# Substitutions in a nanobody against Peptidase E

Target, Peptidase E from Pseudomonadota: MRLYLSSYRLGSHKDRVLELLQGGRRAAIIENALDYIPDEARRKYQATVYDPKGEFSNLGIAAESLDLKHYFGDPDGLETTLDKFDLVWVLGGNSFLLRRAMKQSGFDHVIARLLRDDAIVYGGFSAGAVVMAPTLKGIDLMDDPEQLAADYDPEIVWEGLGIVDFSIVPHYRSDHSERETAENAVRFFEQSAMPFRAISDGEVIVVKDGTITLLPISALSSQVSEN

Starting nanobody, numbered sequentially along the chain: QVQLQESGGGLVQAGGSLRLSCAASGRSVRTGLMAWFRQTPGKEREFVAAIIMGEGIPLYADSVKGRLTISRGNAKNTVSLQMNVLKPDDTAVYYCAAPASDRRRADLYWGQGTQVTVSS

Modelled complex:
Amino acid sequence: MRLYLSSYRLGSHKDRVLELLQGGRRAAIIENALDYIPDEARRKYQATVYDPKGEFSNLGIAAESLDLKHYFGDPDGLETTLDKFDLVWVLGGNSFLLRRAMKQSGFDHVIARLLRDDAIVYGGFSAGAVVMAPTLKGIDLMDDPEQLAADYDPEIVWEGLGIVDFSIVPHYRSDHSERETAENAVRFFEQSAMPFRAISDGEVIVVKDGTITLLPISALSSQVSEN
Amino acid sequence: QVQLQESGGGLVQAGGSLRLSCAASGRSVRTGLMAWFRQTPGKEREFVAAIIMGEGIPLYADSVKGRLTISRGNAKNTVSLQMNVLKPDDTAVYYCAAPASDRRRADLYWGQGTQVTVSS
Repeated sequence: MRLYLSSYRLGSHKDRVLELLQGGRRAAIIENALDYIPDEARRKYQATVYDPKGEFSNLGIAAESLDLKHYFGDPDGLETTLDKFDLVWVLGGNSFLLRRAMKQSGFDHVIARLLRDDAIVYGGFSAGAVVMAPTLKGIDLMDDPEQLAADYDPEIVWEGLGIVDFSIVPHYRSDHSERETAENAVRFFEQSAMPFRAISDGEVIVVKDGTITLLPISALSSQVSEN
Repeated sequence: QVQLQESGGGLVQAGGSLRLSCAASGRSVRTGLMAWFRQTPGKEREFVAAIIMGEGIPLYADSVKGRLTISRGNAKNTVSLQMNVLKPDDTAVYYCAAPASDRRRADLYWGQGTQVTVSS
């Protein structure tokens, strides 16, 4: 099982993505955490704020968009499509909306099997990392659990993917507008005695060969693990 | 249900400024995004700007880039649109919008609109 779970975008350890890929060069970009955003605004987001295809191209990785909405009710079609990729890269946004997309497409079952078989690398940041936890309980202090978009089921999915056995709090003590809501989530997890890990922007949790490693912010662009 | 109320429209000369405001109220006021659209008669509504409320990330249409600033307002669930160096082409009804959170709806909620008129 190979995971790259970041607080914000690729963080300061992008060369570790290449190490996890072990020569793989094809990525599927999953943007469904942003489906509450109108189409024209999303196009501007990609052009002016974050372009993951361009970012991966600079690493020698061919990236394509994979819209989970096209696979609602079609988990077999999704599985066939995912067999073409070495990496999924799951964007930030609303964690509850993303989790609904994963349920309605069957991505949650398909990715769990592919990860168990070590057939793919899962990468994600913010919401894309958060959904890997056993539960989204406490994340409702950071994200609106009732956020919807067209074609989404309104029922809140509180279960995470359960791929890791702890909750993840992104943007912790970062120069980020969610700094205060991240503090609230940490307080909730502490008071509830729930296992969690808080990560700051630039930090990454790597999972490989049963080992969980926190990579702190690195001034050297993290070509070599410092832990 | 969410209700949206715009304010701050009016008449201004070219090169002038206006500040629009929008407040979201109703059953649940938590929104992930608030946006501004505009419409001239006989045309479809056009995206102007949006802000991702949790992250504070502003997004702009190319036609308004560098002249308009969207920000979260002073009060909870409010946004402002600072409009500078206004042009006659900016004349429109400006609508505030937010994603629907009703169980039975997945459409945007819309405000009533506020008229902005830029005289040449």

All structures and changes in binding described here are computed predictions, not measurements.

## R103F

Q: What happens when Arg103, in the binder's CDR3 loop, becomes phenylalanine?

A: The design is predicted to bind worse. Arg103 only grazes target Pro154, and the phenylalanine version cannot be placed reliably on the target. So faint a contact does not explain the loss. The starting nanobody remains the parent sequence, the best so far and the basis for the next substitution.

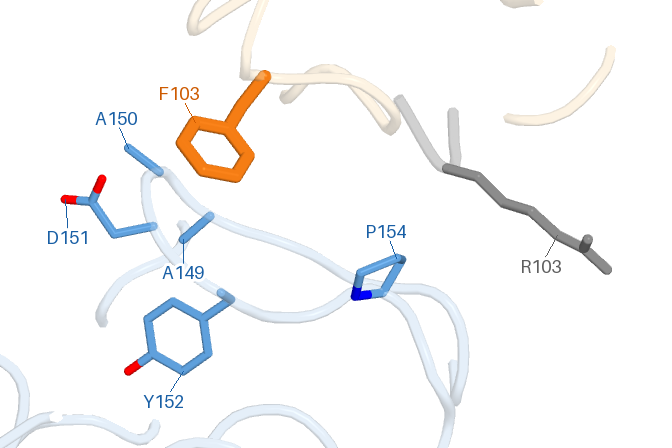
R103F laid onto the parent's pose near target Ala149, Ala150, Asp151, Tyr152 and Pro154, with the old side chain gray, the new one orange and target residues blue. Here and below, any dashes link polar atoms that lie close in one sampled model; the description keeps to bonds found in a majority of the models.

## S101N

Q: Also in CDR3, what does asparagine do in place of Ser101?

A: It is predicted to strengthen binding. Serine brushes target Glu146, while the longer asparagine brushes both Glu146 and Leu148. The extra reach may help, but these contacts are too light to give a firm reason. S101N is carried forward.

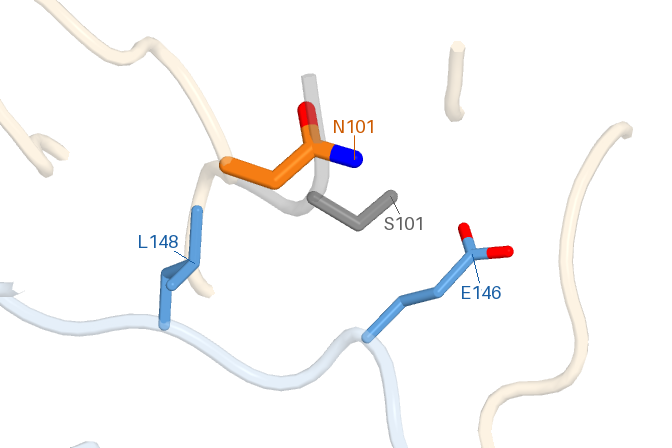
S101N beside target Glu146 and Leu148.

## G32S

Q: How does the binder fare when Gly32, in CDR1, becomes serine?

A: It is predicted to bind better. Glycine, having no side chain, hardly reaches target Tyr36. Serine rests against that tyrosine and forms a hydrogen bond with target Gln147. A small polar group seems to fill spare room and find a partner there. G32S joins the parent sequence.

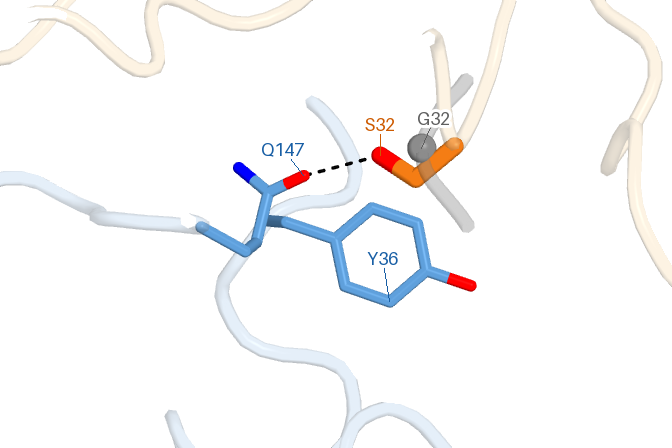
G32S with target Tyr36 and Gln147.

## E55V

Q: What follows from exchanging Glu55 of CDR2 for valine?

A: The substitution is predicted to weaken binding. Glu55 lies against target His176 and hydrogen-bonds to it, while its backbone bonds to Ser177. Valine keeps only a light touch on both. It does remove a negative charge close to target Glu178, but the lost interactions apparently outweigh that relief. Glu55 stays.

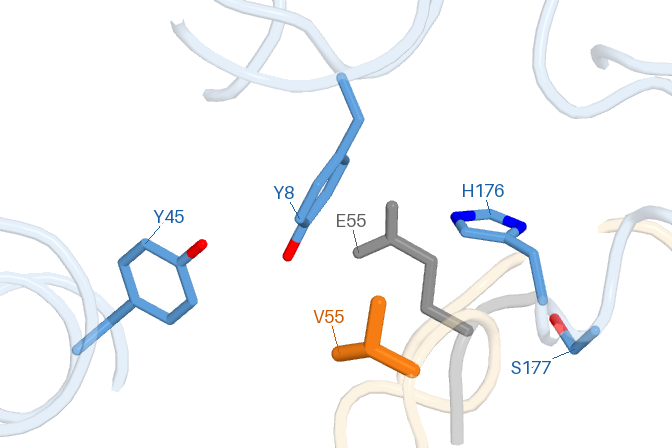
E55V with target Tyr8, Tyr45, His176 and Ser177.

## L59W

Q: Suppose Leu59, in CDR2, becomes tryptophan. What then?

A: This design is predicted to bind worse. Leucine sits against Ala41, Lys44 and Tyr45 on a target helix. Tryptophan keeps those contacts, reaches Ile37 and Val49, and hydrogen-bonds to the Ala41 backbone, while binder Phe47 gains contact with Lys44.

Elsewhere, however, binder Arg30 loses its hydrogen bond to the target's Asp143 backbone, and binder Leu33 comes away from target Pro38. The large ring may shift the whole binder, so that local gains cost more than they bring. Leu59 is retained.

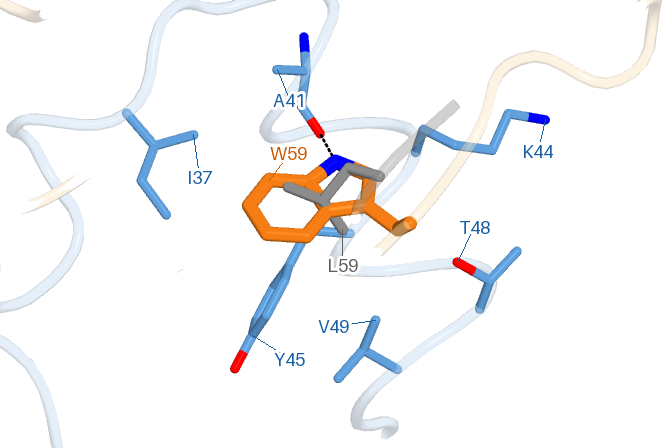
L59W among target Ile37, Ala41, Lys44, Tyr45, Thr48 and Val49.

## R30N

Q: What is the effect of asparagine in place of Arg30, in CDR1?

A: The design is predicted to bind far worse. Arginine hydrogen-bonds to the backbone of target Asp140 and Asp143 and leans on Asp144. With asparagine, no dependable arrangement of the complex emerges. A short, neutral side chain probably lacks the reach and charge that suit this acidic loop. The parent sequence keeps Arg30.

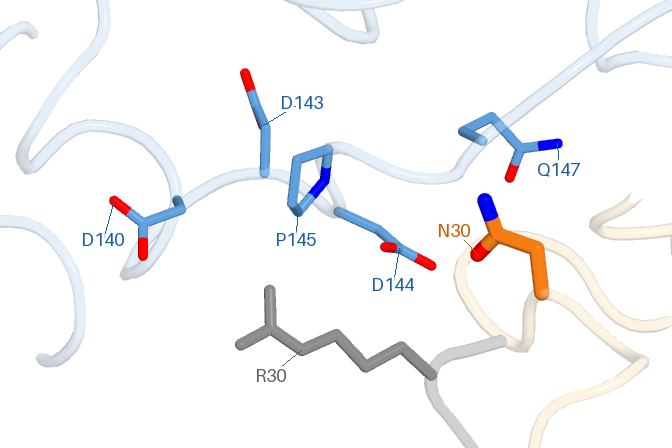
R30N laid onto the parent's pose near target Asp140, Asp143, Asp144, Pro145 and Gln147.

## G54K

Q: In CDR2, how does lysine compare with Gly54?

A: Lysine is predicted to strengthen binding. Glycine offers only a backbone hydrogen bond to target Ser177. Lysine forms salt bridges with target Asp143 and Glu178, lies along Glu178, and hydrogen-bonds to the Met142 backbone.

There is a price: binder Arg30 loses its bonds to the Asp140 and Asp143 backbone, and binder Glu55 loses its backbone bond to Ser177. A positive charge between two acidic side chains seems to more than repay it. G54K is carried forward.

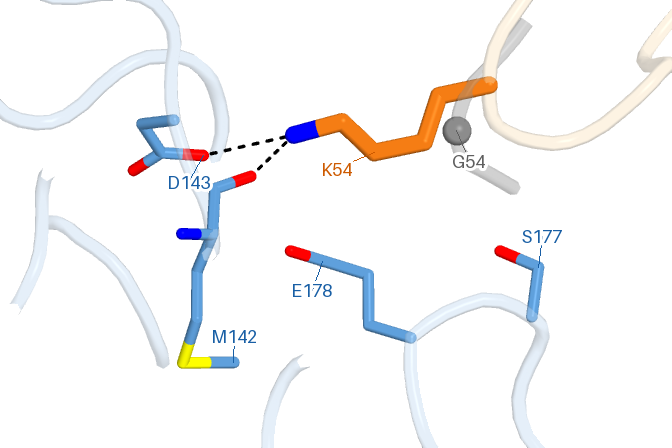
G54K with target Met142, Asp143, Ser177 and Glu178.

## L33F

Q: What happens if Leu33, in CDR1, becomes phenylalanine?

A: The substitution is predicted to weaken binding greatly. Leucine nestles against target Tyr36, Ile37 and Pro38. Phenylalanine meets the same residues and adds Ala41, so the contacts alone do not explain the drop. The rigid ring may fit this surface less comfortably than a branched chain. Leu33 remains.

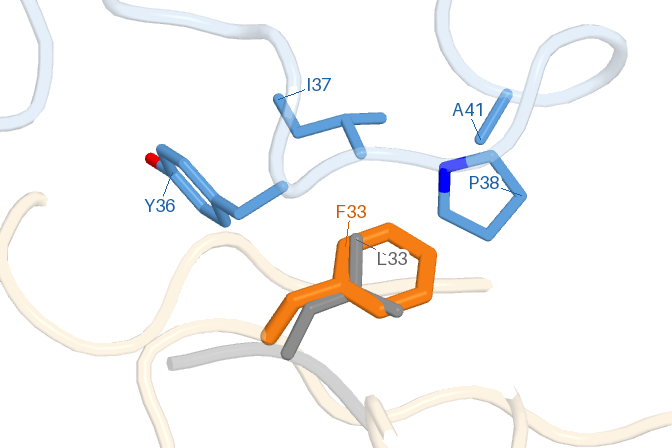
L33F against target Tyr36, Ile37, Pro38 and Ala41.

## S32Y

Q: Next door in CDR1, what does tyrosine do in place of Ser32?

A: It gives a design predicted to bind much worse. Tyrosine still meets target Tyr36, presses on Asp144 and Gln147, and hydrogen-bonds to the Asp144 backbone. Binder Glu55 also ends up clear of target Glu178. Yet serine's hydrogen bond to Gln147 is gone. Taken with glycine, this suggests a site suited to a small hydrogen-bonding side chain. Ser32 is kept.

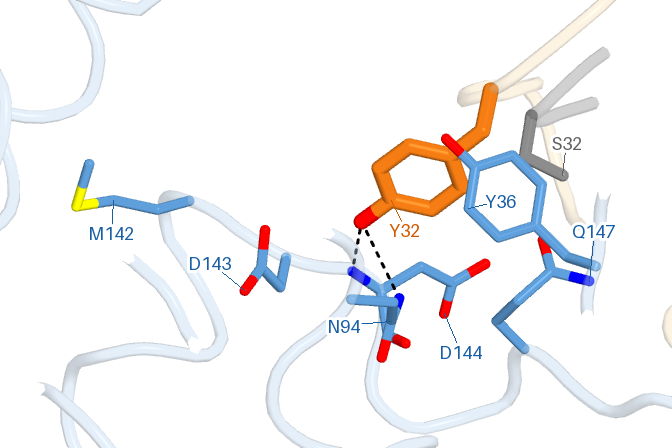
S32Y with target Tyr36, Asn94, Met142, Asp143, Asp144 and Gln147.

## N101S

Q: What if Asn101, in CDR3, now returns to serine?

A: Predicted binding is about the same. Both side chains skim target Glu146 and Leu148. The earlier advantage of asparagine does not reappear with Ser32 and Lys54 present, which suggests that it depends on the surrounding sequence. The parent sequence keeps Asn101.

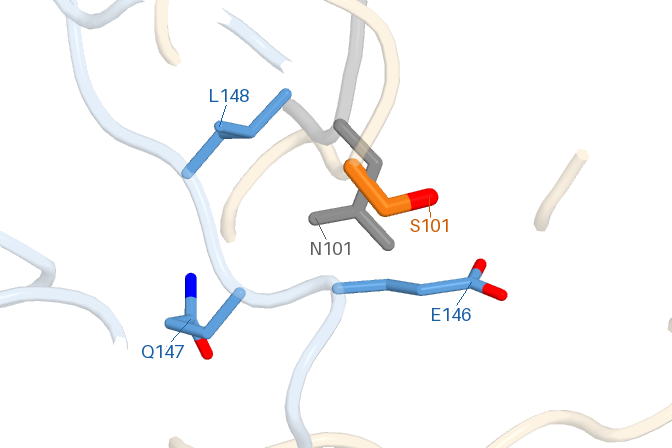
N101S beside target Glu146, Gln147 and Leu148.

## D107E

Q: What comes of lengthening Asp107, in CDR3, to glutamate?

A: The design is predicted to bind about as well as its parent. Aspartate has no lasting contact with the target. Glutamate brings its negative charge near target Asp39, an unfavorable pairing in principle that seems to cost little here. Asp107 stays.

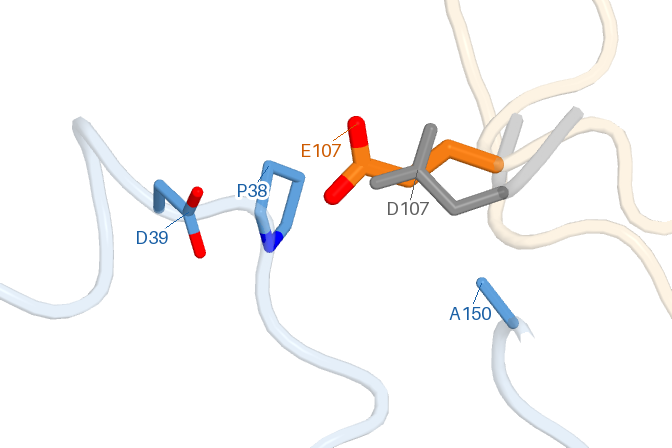
D107E with target Pro38, Asp39 and Ala150.

## L33W

Q: Back in CDR1, how does tryptophan fare in place of Leu33?

A: It is predicted to weaken binding sharply. Leucine's fit against target Tyr36, Ile37 and Pro38 gives way to a complex with no trustworthy placement. As with phenylalanine, a plausible reading is that an aromatic ring has the wrong size or shape for this spot. The parent sequence is unchanged.

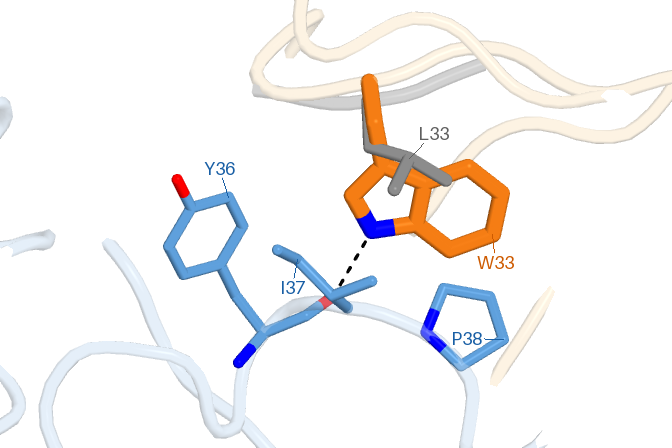
L33W with target Tyr36, Ile37 and Pro38.

## R103K

Q: What does exchanging Arg103 of CDR3 for lysine do?

A: It leaves predicted binding essentially unchanged. In the current parent sequence, arginine rests on target Pro154, and lysine does likewise. Either long, flexible side chain can apparently supply that contact. Arg103 remains in the parent sequence.

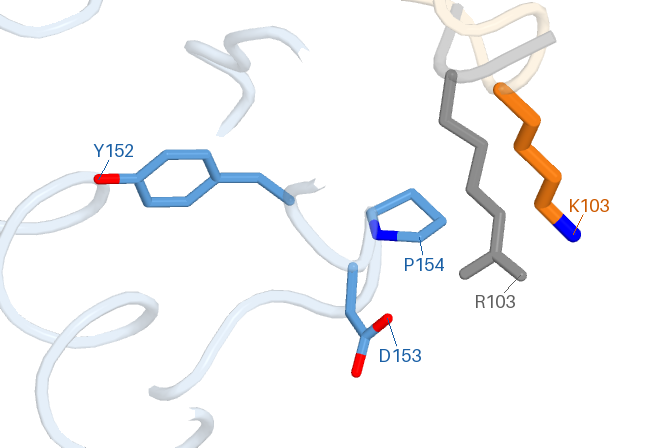
R103K near target Tyr152, Asp153 and Pro154.

## L33K

Q: And what does lysine do in place of Leu33, in CDR1?

A: This design is predicted to bind far worse. Its position on the target is uncertain, whereas leucine settles on Tyr36, Ile37 and Pro38. Burying a charge against that largely nonpolar patch is probably costly. Together with the aromatic substitutions, this points to a need for both moderate size and hydrophobicity. Leu33 is retained.

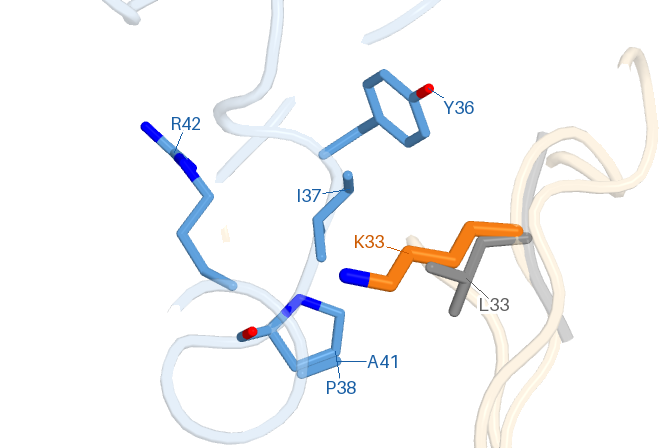
L33K laid onto the parent's pose near target Tyr36, Ile37, Pro38, Ala41 and Arg42.

## P99V, D102T, R103Q and A106T

Q: What happens when CDR3 takes valine for Pro99, threonine for Asp102, glutamine for Arg103 and threonine for Ala106, all at once?

A: Together they are predicted to strengthen binding. Pro99 only brushes target Tyr36 and Gln147, whereas Val99 sits against Pro38. Ala106 has no persistent contact, whereas Thr106 rests on target Leu148 and hydrogen-bonds to its backbone, a pairing suited to a side chain with both a methyl and a hydroxyl. Thr102 and Gln103 each graze target Glu146, replacing Asp102's light touch on Leu148 and Arg103's contact with Pro154.

The effects spread. Binder Lys54 trades its hydrogen bond to the target's Met142 backbone for one to the Gly93 backbone. Binder Glu55 regains its backbone bond to Ser177, and binder Asn101 bonds to Asp144. Meanwhile, binder Leu33 and Leu108 lose their contacts with target Tyr36 and Pro38, respectively. The loop may be seated better overall, but no single substitution can take the credit. All four are carried forward.

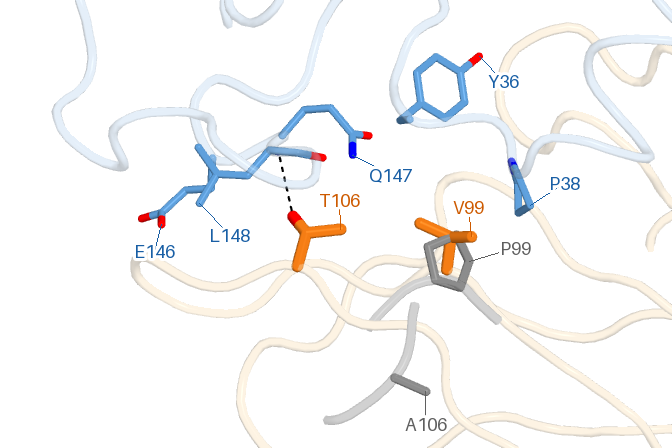
A106T and P99V, with the old binder laid onto the new pose, near target Tyr36, Pro38, Glu146, Gln147 and Leu148.

## Q103L

Q: Within this altered CDR3, how does leucine compare with Gln103?

A: The two designs are predicted to bind about equally well. Each side chain just reaches target Glu146, so polarity seems to matter little at this position in the present loop. Gln103 stays.

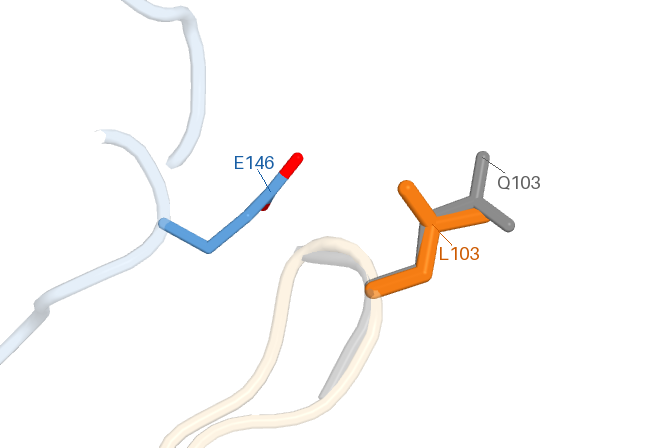
Q103L beside target Glu146.

## What this target wants from a binder

The best design overall carries G32S, G54K, P99V, S101N, D102T, R103Q and A106T. It is predicted to bind far better than the starting nanobody, and its interface is modelled with confidence.

Final sequence: QVQLQESGGGLVQAGGSLRLSCAASGRSVRTSLMAWFRQTPGKEREFVAAIIMKEGIPLYADSVKGRLTISRGNAKNTVSLQMNVLKPDDTAVYYCAAVANTQRRTDLYWGQGTQVTVSS

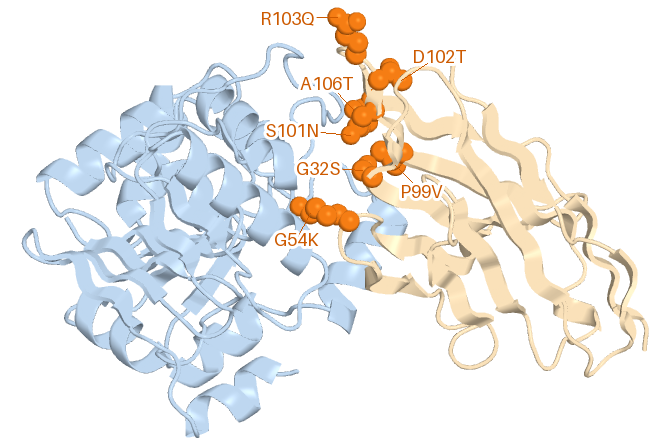
The whole final complex, with the target pale blue, the binder pale orange and side chains that differ from the start as orange spheres.

Along the target's stretch from Tyr36 to Val49, the predictions favor hydrophobic side chains of moderate size, especially leucine at binder positions 33 and 59. Binder Ile52, Ile57, Val99 and framework Phe47 extend this surface, and Asp62 forms a salt bridge with target Lys44, although none of these is tested alone.

Facing the target's acidic residues, the predictions favor long, positive side chains: binder Arg30 pairs with Asp144, and binder Lys54 with Asp143 and Glu178. Compact polar residues meet the target loop from Asp144 to Leu148, with binder Ser32 and Asn101 hydrogen-bonding to Gln147 and Thr106 to the Leu148 backbone. Of these, Ser32 has the clearest support. Binder Arg104 adds a salt bridge to target Glu155, while neighboring position 103 accepts several side chains.

The predictions disfavor aromatic rings at binder positions 32, 33 and 59, lysine at 33, asparagine at 30, valine in place of the hydrogen-bonding Glu55 and, in the starting loop, phenylalanine at 103. A larger side chain can touch more of this target and still be predicted to bind worse.